# Fitting a minibinder to an ArsR family regulator

How can a small helical protein recognise a surface that mixes charged, polar and nonpolar groups? Polar groups need partners to replace the water they lose on binding, while nonpolar groups need a close fit. Here that problem is posed by the helices and loops of an ArsR family transcriptional regulator from Nitrobacteraceae.

Target sequence, possibly one domain of the protein: MPSRAPHLPHYVERTALQKLRAAPDLPATHLLPAGQKTLANMLQKGWIESSAGSMPRYRITPEGETALKAEIPMPRSTQTRTR

Starting minibinder, 77 residues: SKEAILREAERLKRLAIRAMKKYRVSQYEFDYTMDSFDSYHMIIVQFLKAGKMKEAEAALKLFDSFVKEYIRMIAKQ

Here is the predicted structure of the unmutated complex.
Amino acid sequence: MPSRAPHLPHYVERTALQKLRAAPDLPATHLLPAGQKTLANMLQKGWIESSAGSMPRYRITPEGETALKAEIPMPRSTQTRTR
Amino acid sequence: SKEAILREAERLKRLAIRAMKKYRVSQYEFDYTMDSFDSYHMIIVQFLKAGKMKEAEAALKLFDSFVKEYIRMIAKQ
Repeated sequence: MPSRAPHLPHYVERTALQKLRAAPDLPATHLLPAGQKTLANMLQKGWIESSAGSMPRYRITPEGETALKAEIPMPRSTQTRTR
Repeated sequence: SKEAILREAERLKRLAIRAMKKYRVSQYEFDYTMDSFDSYHMIIVQFLKAGKMKEAEAALKLFDSFVKEYIRMIAKQ
């Protein structure tokens, strides 16, 4: 089965991804209530990417779009499909 | 004033933490929600440090609304 299943987004993460799919290059304040640690974790997960600088802007990645589409409830022994 | 804004932001954070403990929210939910609260608080502090009083007041109003709505939501669980 999948060697790595995507982590299902929390509702604040899902909301942020939805905003970024609708409009690219948003600042962190527009992604609240997704907080700073939440955004950092989303960067680490590869769901979003940020611009350089002291006031970064964010955009969704293909991995983030996949995470946004993931099913909520999770099957018992399997989660999302493999690639 | 600066001190009043900061005092109120800290009060809202403590109120929210107390409510999350009262209603026994899961550790999963606590971690995400705390990050949201901390991020609102940090933005208010940053505006105050920059002398941007109007922006700090606006951010405080947004934080207040979010805390009140969140507490209302978890109290209904």

All structures and outcomes here are computed, and none comes from an experiment. Each round makes substitutions in the best design so far and ranks the variant against it.

## Round 1: Y40S

Binder Tyr40, on helix 2, rests against target Leu32. What happens to predicted binding with Y40S?

Result: It gets much weaker, and Tyr40 stays. The variant cannot be placed reliably on the target, perhaps because serine is too small to cover the leucine.

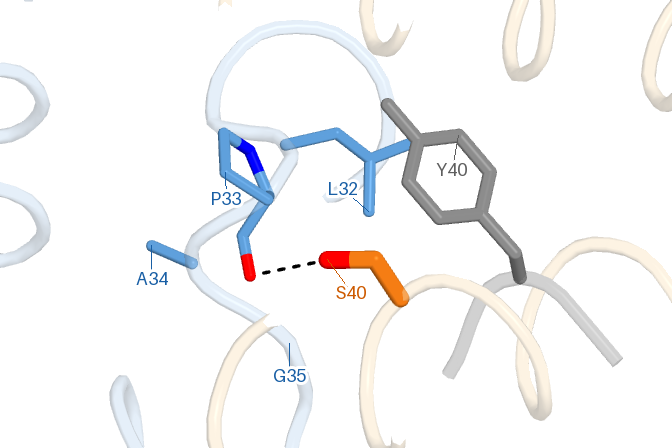
Y40S near target Leu32 and Pro33, with the old side chain gray, the new one orange and target residues blue. Only one of the repeated predictions is pictured each time, with dashes for its possible hydrogen bonds; the text goes by what most predictions agree on, which may be fewer bonds.

## Round 2: Y32R

Binder Tyr32, on helix 2, touches target His10, Glu13 and Thr38 and hydrogen-bonds to Glu13. Is Y32R likely to hurt the interaction?

Result: Yes, it is predicted to hurt badly, and Tyr32 stays. No dependable bound arrangement emerges. Arginine could in principle pair with glutamate, but charge apparently cannot replace the fit of the ring and its hydroxyl.

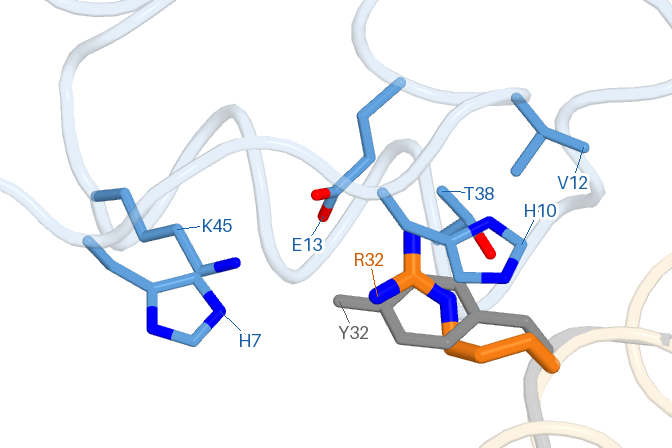
Y32R laid onto the earlier design's pose, near target His10, Glu13 and Thr38.

## Round 3: M42I + I43F

On binder helix 2, Met42 touches target Gln36, and Ile43 meets target Thr29 and Leu32. Does M42I + I43F reduce predicted affinity?

Result: No, it raises it, and both substitutions carry forward. Phe43 keeps the old contacts and reaches target Ala28, while Ile42 only grazes Gln36. The ring's wider reach may help, but neither substitution is tested alone.

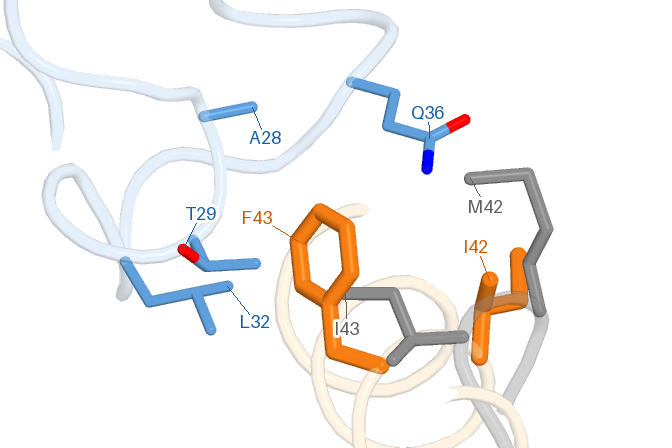
M42I + I43F beside target Ala28, Thr29, Leu32 and Gln36.

## Round 4: F30W

Binder Phe30, on helix 2, has no lasting contact with the target. How does F30W alter recognition?

Result: Predicted recognition improves, and Trp30 joins the best design so far. It makes no consistent target contact either, so the contacts do not explain the gain.

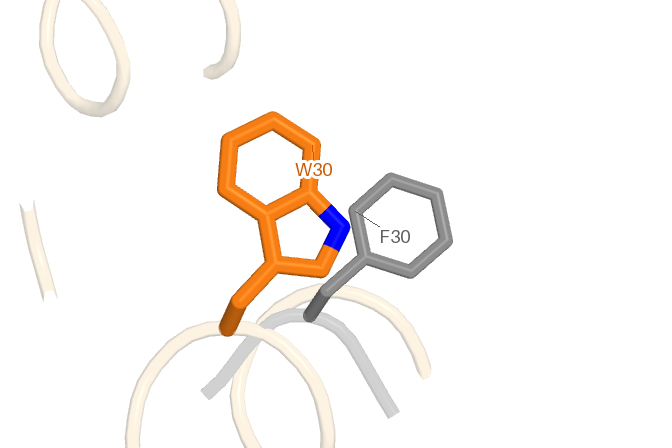
F30W, with no target residue close enough to be drawn.

## Round 5: D35N + F47Y

On binder helix 2, Asp35 hydrogen-bonds to the backbone of target Gln36, Lys37 and Thr38 and to the Thr38 side chain. Binder Phe47 touches target Thr29. Does D35N + F47Y strengthen, weaken or preserve binding?

Result: It weakens it greatly, by this prediction, and neither is kept. Asn35 retains the side-chain bond but loses the backbone bonds, and Tyr47 hardly reaches Thr29. Those backbone groups begin a target helix, where free NH groups favor a negative carboxylate. Losing that cap is a plausible cause, though Tyr47 may contribute.

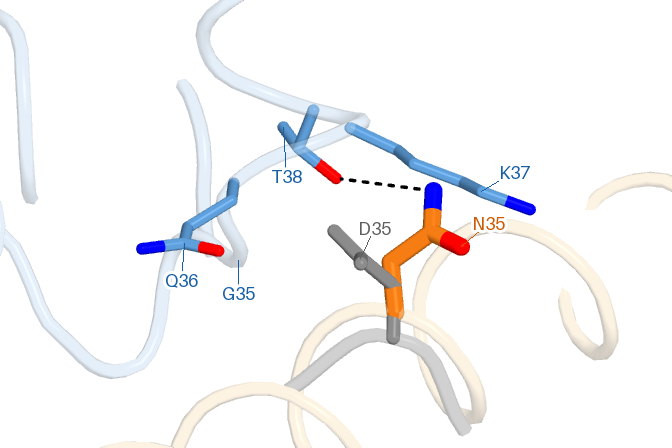
D35N beside target Gly35, Gln36, Lys37 and Thr38.

## Round 6: E29R + F66T

Binder Glu29, on helix 2, hydrogen-bonds to target His10, and binder Phe66, on helix 3, lies against target Pro33. What happens to binding with E29R + F66T?

Result: Predicted binding gets much weaker, and the pair is dropped. Neither new residue holds a target contact. Binder Tyr32 gains contact with target Val12, and binder Asp35 a bond to the target Gly35 backbone, but these seemingly cannot offset the lost bond and proline cover.

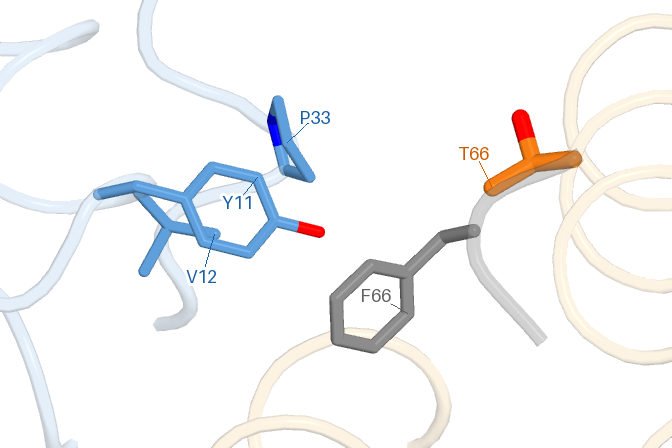
F66T near target Tyr11, Val12 and Pro33.

## Round 7: Y32Q

In the best design so far, binder Tyr32 touches target His10, Glu13 and Thr38 and hydrogen-bonds to Glu13 and Lys45. Is Y32Q likely to hurt the interaction?

Result: Yes, the predicted harm is large, and Tyr32 stays. Gln32 touches only His10, and binder Glu29 loses its bond to that histidine. A flexible amide probably cannot span this patch as the rigid ring does.

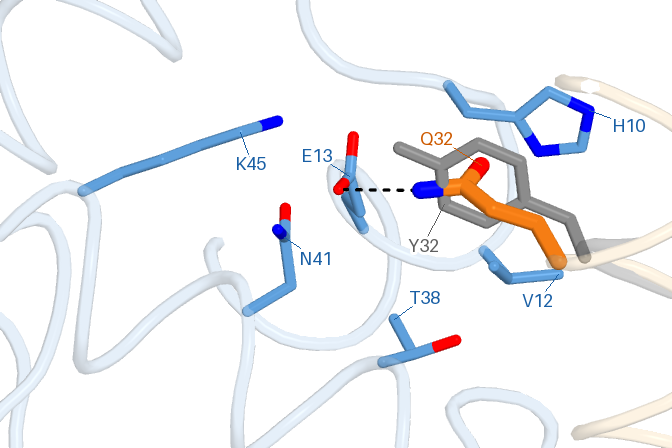
Y32Q among target His10, Glu13, Thr38 and Lys45.

## Round 8: Y32M + F43V

Binder Tyr32 hydrogen-bonds to target Glu13 and Lys45, while binder Phe43 covers target Ala28, Thr29, Leu32 and Gln36. Does Y32M + F43V reduce predicted affinity?

Result: Yes, sharply, and neither is kept. Met32 lies against target His10, Val12, Glu13 and Thr38 without hydrogen bonds, and Val43 reaches only Leu32. Binder Tyr28 gains a bond to Lys45, while binder Glu29 loses its bond to His10. The missing hydroxyl and the smaller valine may both matter.

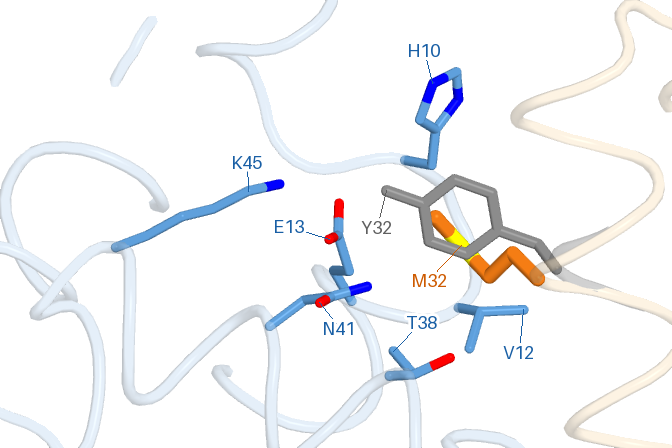
Y32M near target His10, Val12, Glu13 and Thr38.

## Round 9: Y28E + Y32M

Binder Tyr28, on helix 2, leans on target His10, which binder Tyr32 also touches. How does Y28E + Y32M alter recognition?

Result: Predicted recognition worsens greatly, and both tyrosines stay. Glu28 finds no stable partner, and Met32 meets only target His10 and Val12. Removing both rings probably leaves this patch poorly covered, though their shares cannot be separated.

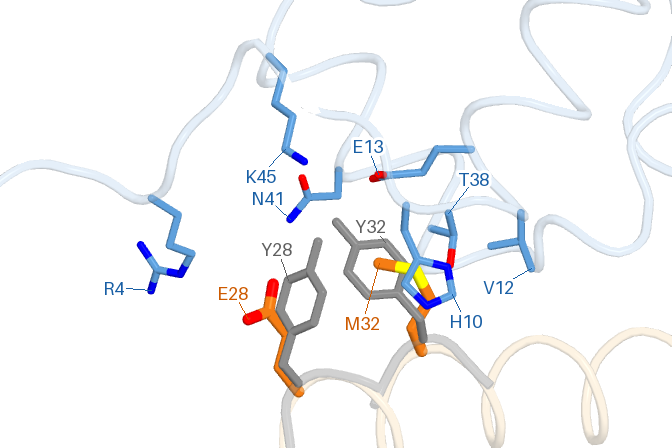
Y28E + Y32M near target Arg4, His10, Val12 and Glu13.

## Round 10: S36D

Binder Ser36, on helix 2, sits against target Pro33 and hydrogen-bonds to its backbone. Does S36D strengthen, weaken or preserve binding?

Result: It is predicted to weaken it severely, and Ser36 stays. The variant's placement becomes uncertain. Proline's backbone offers only a carbonyl acceptor, so replacing a small donor with a larger, negative acceptor likely creates repulsion and crowding.

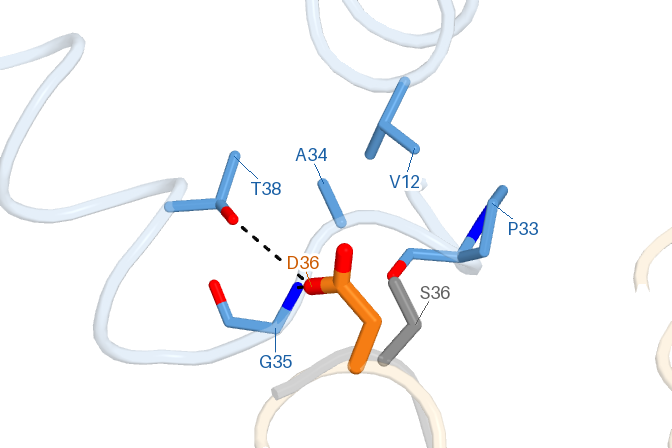
S36D beside target Pro33, Ala34 and Gly35.

## Round 11: E29T + Y40I

Binder Glu29 bonds to target His10, and binder Tyr40 now covers target Leu32 and Pro33. What happens to binding with E29T + Y40I?

Result: Modelled binding gets far weaker, and the pair is dropped. Thr29 has no persistent contact, and Ile40 keeps only Leu32, which binder Leu62 now also touches. Both replacements may simply be too short.

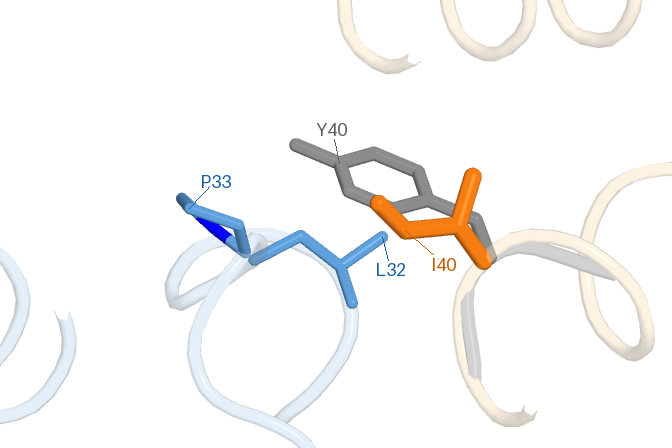
Y40I beside target Leu32 and Pro33.

## Round 12: F43N

Binder Phe43 spreads over target Ala28, Thr29, Leu32 and Gln36. Is F43N likely to hurt the interaction?

Result: No, the predicted interaction stays about the same, and Phe43 is retained. Asn43 still meets Thr29 and Leu32, and binder Glu29 gains packing against target His10. An aromatic ring therefore seems optional here, which cautions against crediting Phe43 alone for round 3.

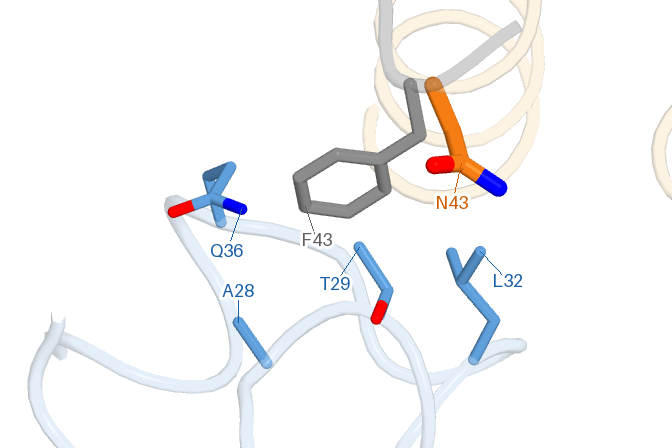
F43N near target Ala28, Thr29, Leu32 and Gln36.

## Round 13: D35L

Binder Asp35 touches target Gly35 and Lys37 while capping the helix that starts there. Does D35L reduce predicted affinity?

Result: Yes, by a wide margin, and Asp35 stays. No trustworthy complex is obtained. Leucine is similarly branched, but its side chain cannot accept hydrogen bonds, so it would likely bury the target's NH groups without a partner.

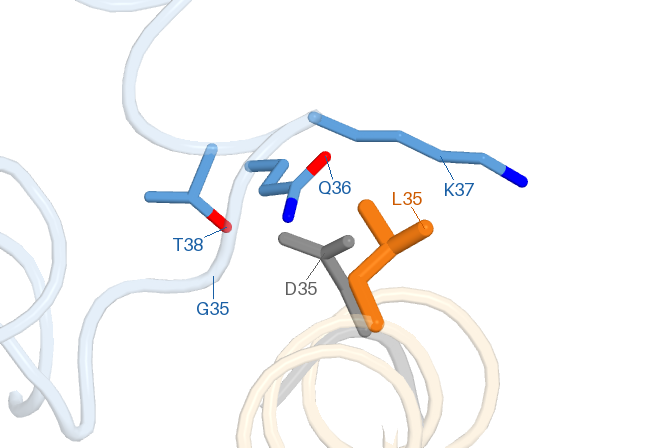
D35L laid onto the earlier design's pose, beside target Gly35, Gln36, Lys37 and Thr38.

## Round 14: I42M + A59L

Binder Ile42 only brushes target Gln36, and binder Ala59, on helix 3, has no regular target contact. How does I42M + A59L alter recognition?

Result: Predicted recognition improves, and both enter the best design so far. Met42, the starting residue, again lies against Gln36, and Leu59 reaches target Leu32. Longer nonpolar side chains plausibly fill gaps, though either or both could be responsible.

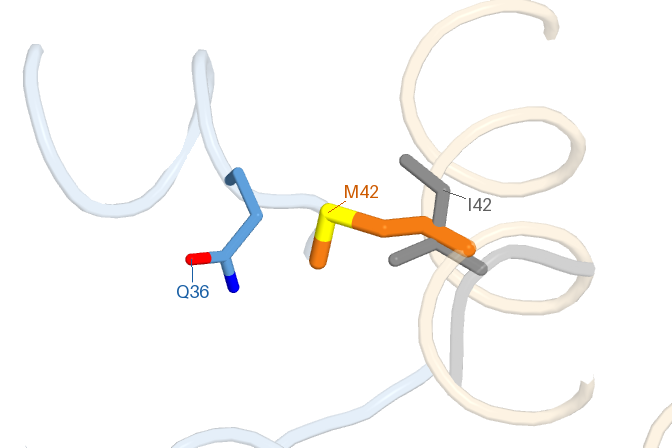
I42M beside target Gln36.

## Round 15: E29Y + D35Y

Binder Glu29 bonds to target His10, and binder Asp35 to target Gln36, Lys37 and Thr38. Does E29Y + D35Y strengthen, weaken or preserve binding?

Result: It weakens it greatly, by this computed estimate, and both acidic residues stay. The binder has no well-defined position on the target. A bulky, neutral ring probably cannot cap the helix, and Tyr29 may add to the loss.

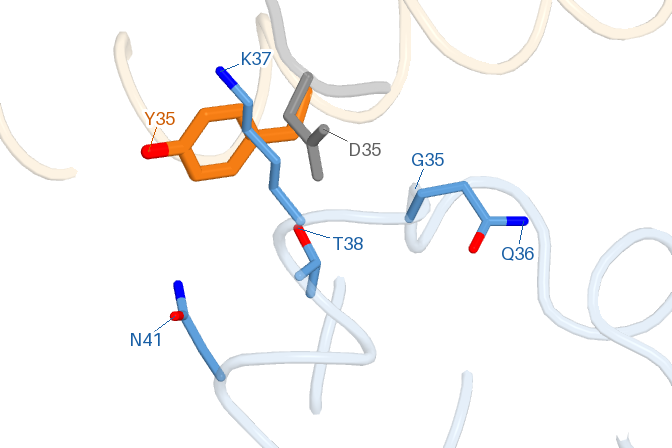
D35Y near target Gln36, Lys37, Thr38 and Asn41.

## Round 16: E29H + F66M

Binder Glu29 pairs with target His10, and binder Phe66 covers target Pro33. What happens to binding with E29H + F66M?

Result: Predicted binding gets weaker, and neither is kept. His29 preserves the hydrogen bond, but Met66 does not hold Pro33, and binder Leu59 loses target Leu32. Lost nonpolar contact is the likelier cause, and the surviving bond may explain why the drop is milder than in round 6.

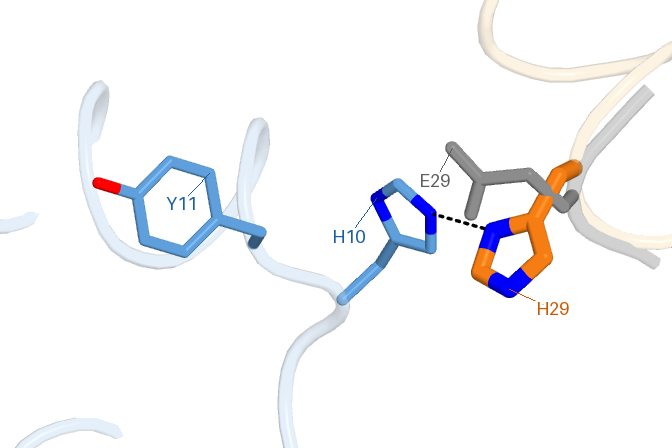
E29H beside target His10 and Tyr11.

## Round 17: D35Y + S39N

Binder Asp35 caps the target helix. One turn along helix 2, binder Ser39 touches target Gly35 and bonds to the backbone of target Gln36. Is D35Y + S39N likely to hurt the interaction?

Result: Yes, it is expected to hurt severely, and the pair is dropped. The prediction settles on no reliable complex. Loss of the cap may suffice to explain this, so the effect of Asn39 remains unknown.

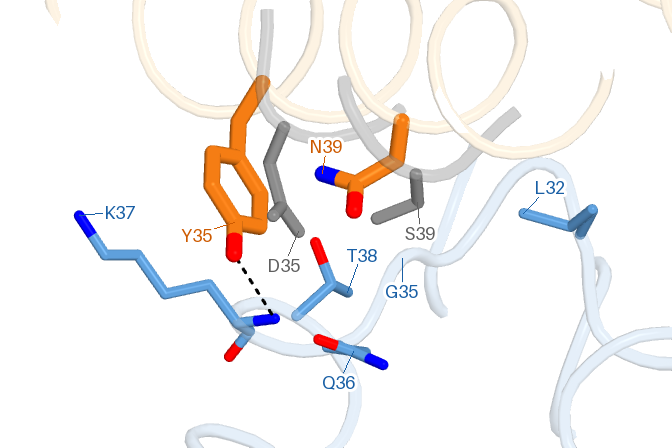
D35Y + S39N near target Gly35, Gln36, Lys37 and Thr38.

## What does this target want from a binder?

The best design overall comes from round 14 and ranks far above the start, with a confidently predicted interface. Its net substitutions are F30W + I43F + A59L.

Final sequence: SKEAILREAERLKRLAIRAMKKYRVSQYEWDYTMDSFDSYHMFIVQFLKAGKMKEAEALLKLFDSFVKEYIRMIAKQ

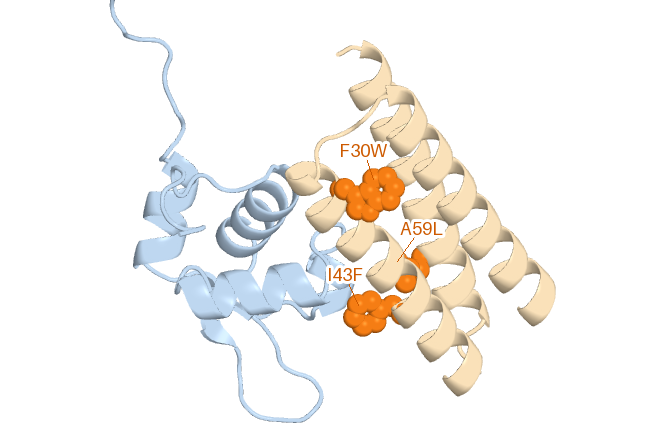
The final complex, with the target pale blue, the binder pale orange and side chains that differ from the start as orange spheres.

The predictions favor a precise polar center on binder helix 2. Asp35 supplies a carboxylate to the start of a target helix, Ser36 offers a small donor to the target Pro33 backbone, and Tyr32 brings a ring and hydroxyl to target His10 and Glu13. Binder Tyr28, Glu29 and Ser39 support this center, though they are varied only in pairs.

Around it, the predictions favor large side chains over target Leu32 and Pro33, most clearly binder Tyr40 and probably Phe66 and Leu59. Binder Met42 and Phe47 extend the contact to target Gln36 and Thr29. Binder position 43 accepts phenylalanine or asparagine, and Trp30 is favored for reasons the contacts do not reveal.

The predictions argue against replacing the binder's Asp35 with a neutral residue, placing a carboxylate at its position 36, or giving up its rings at positions 32 and 40.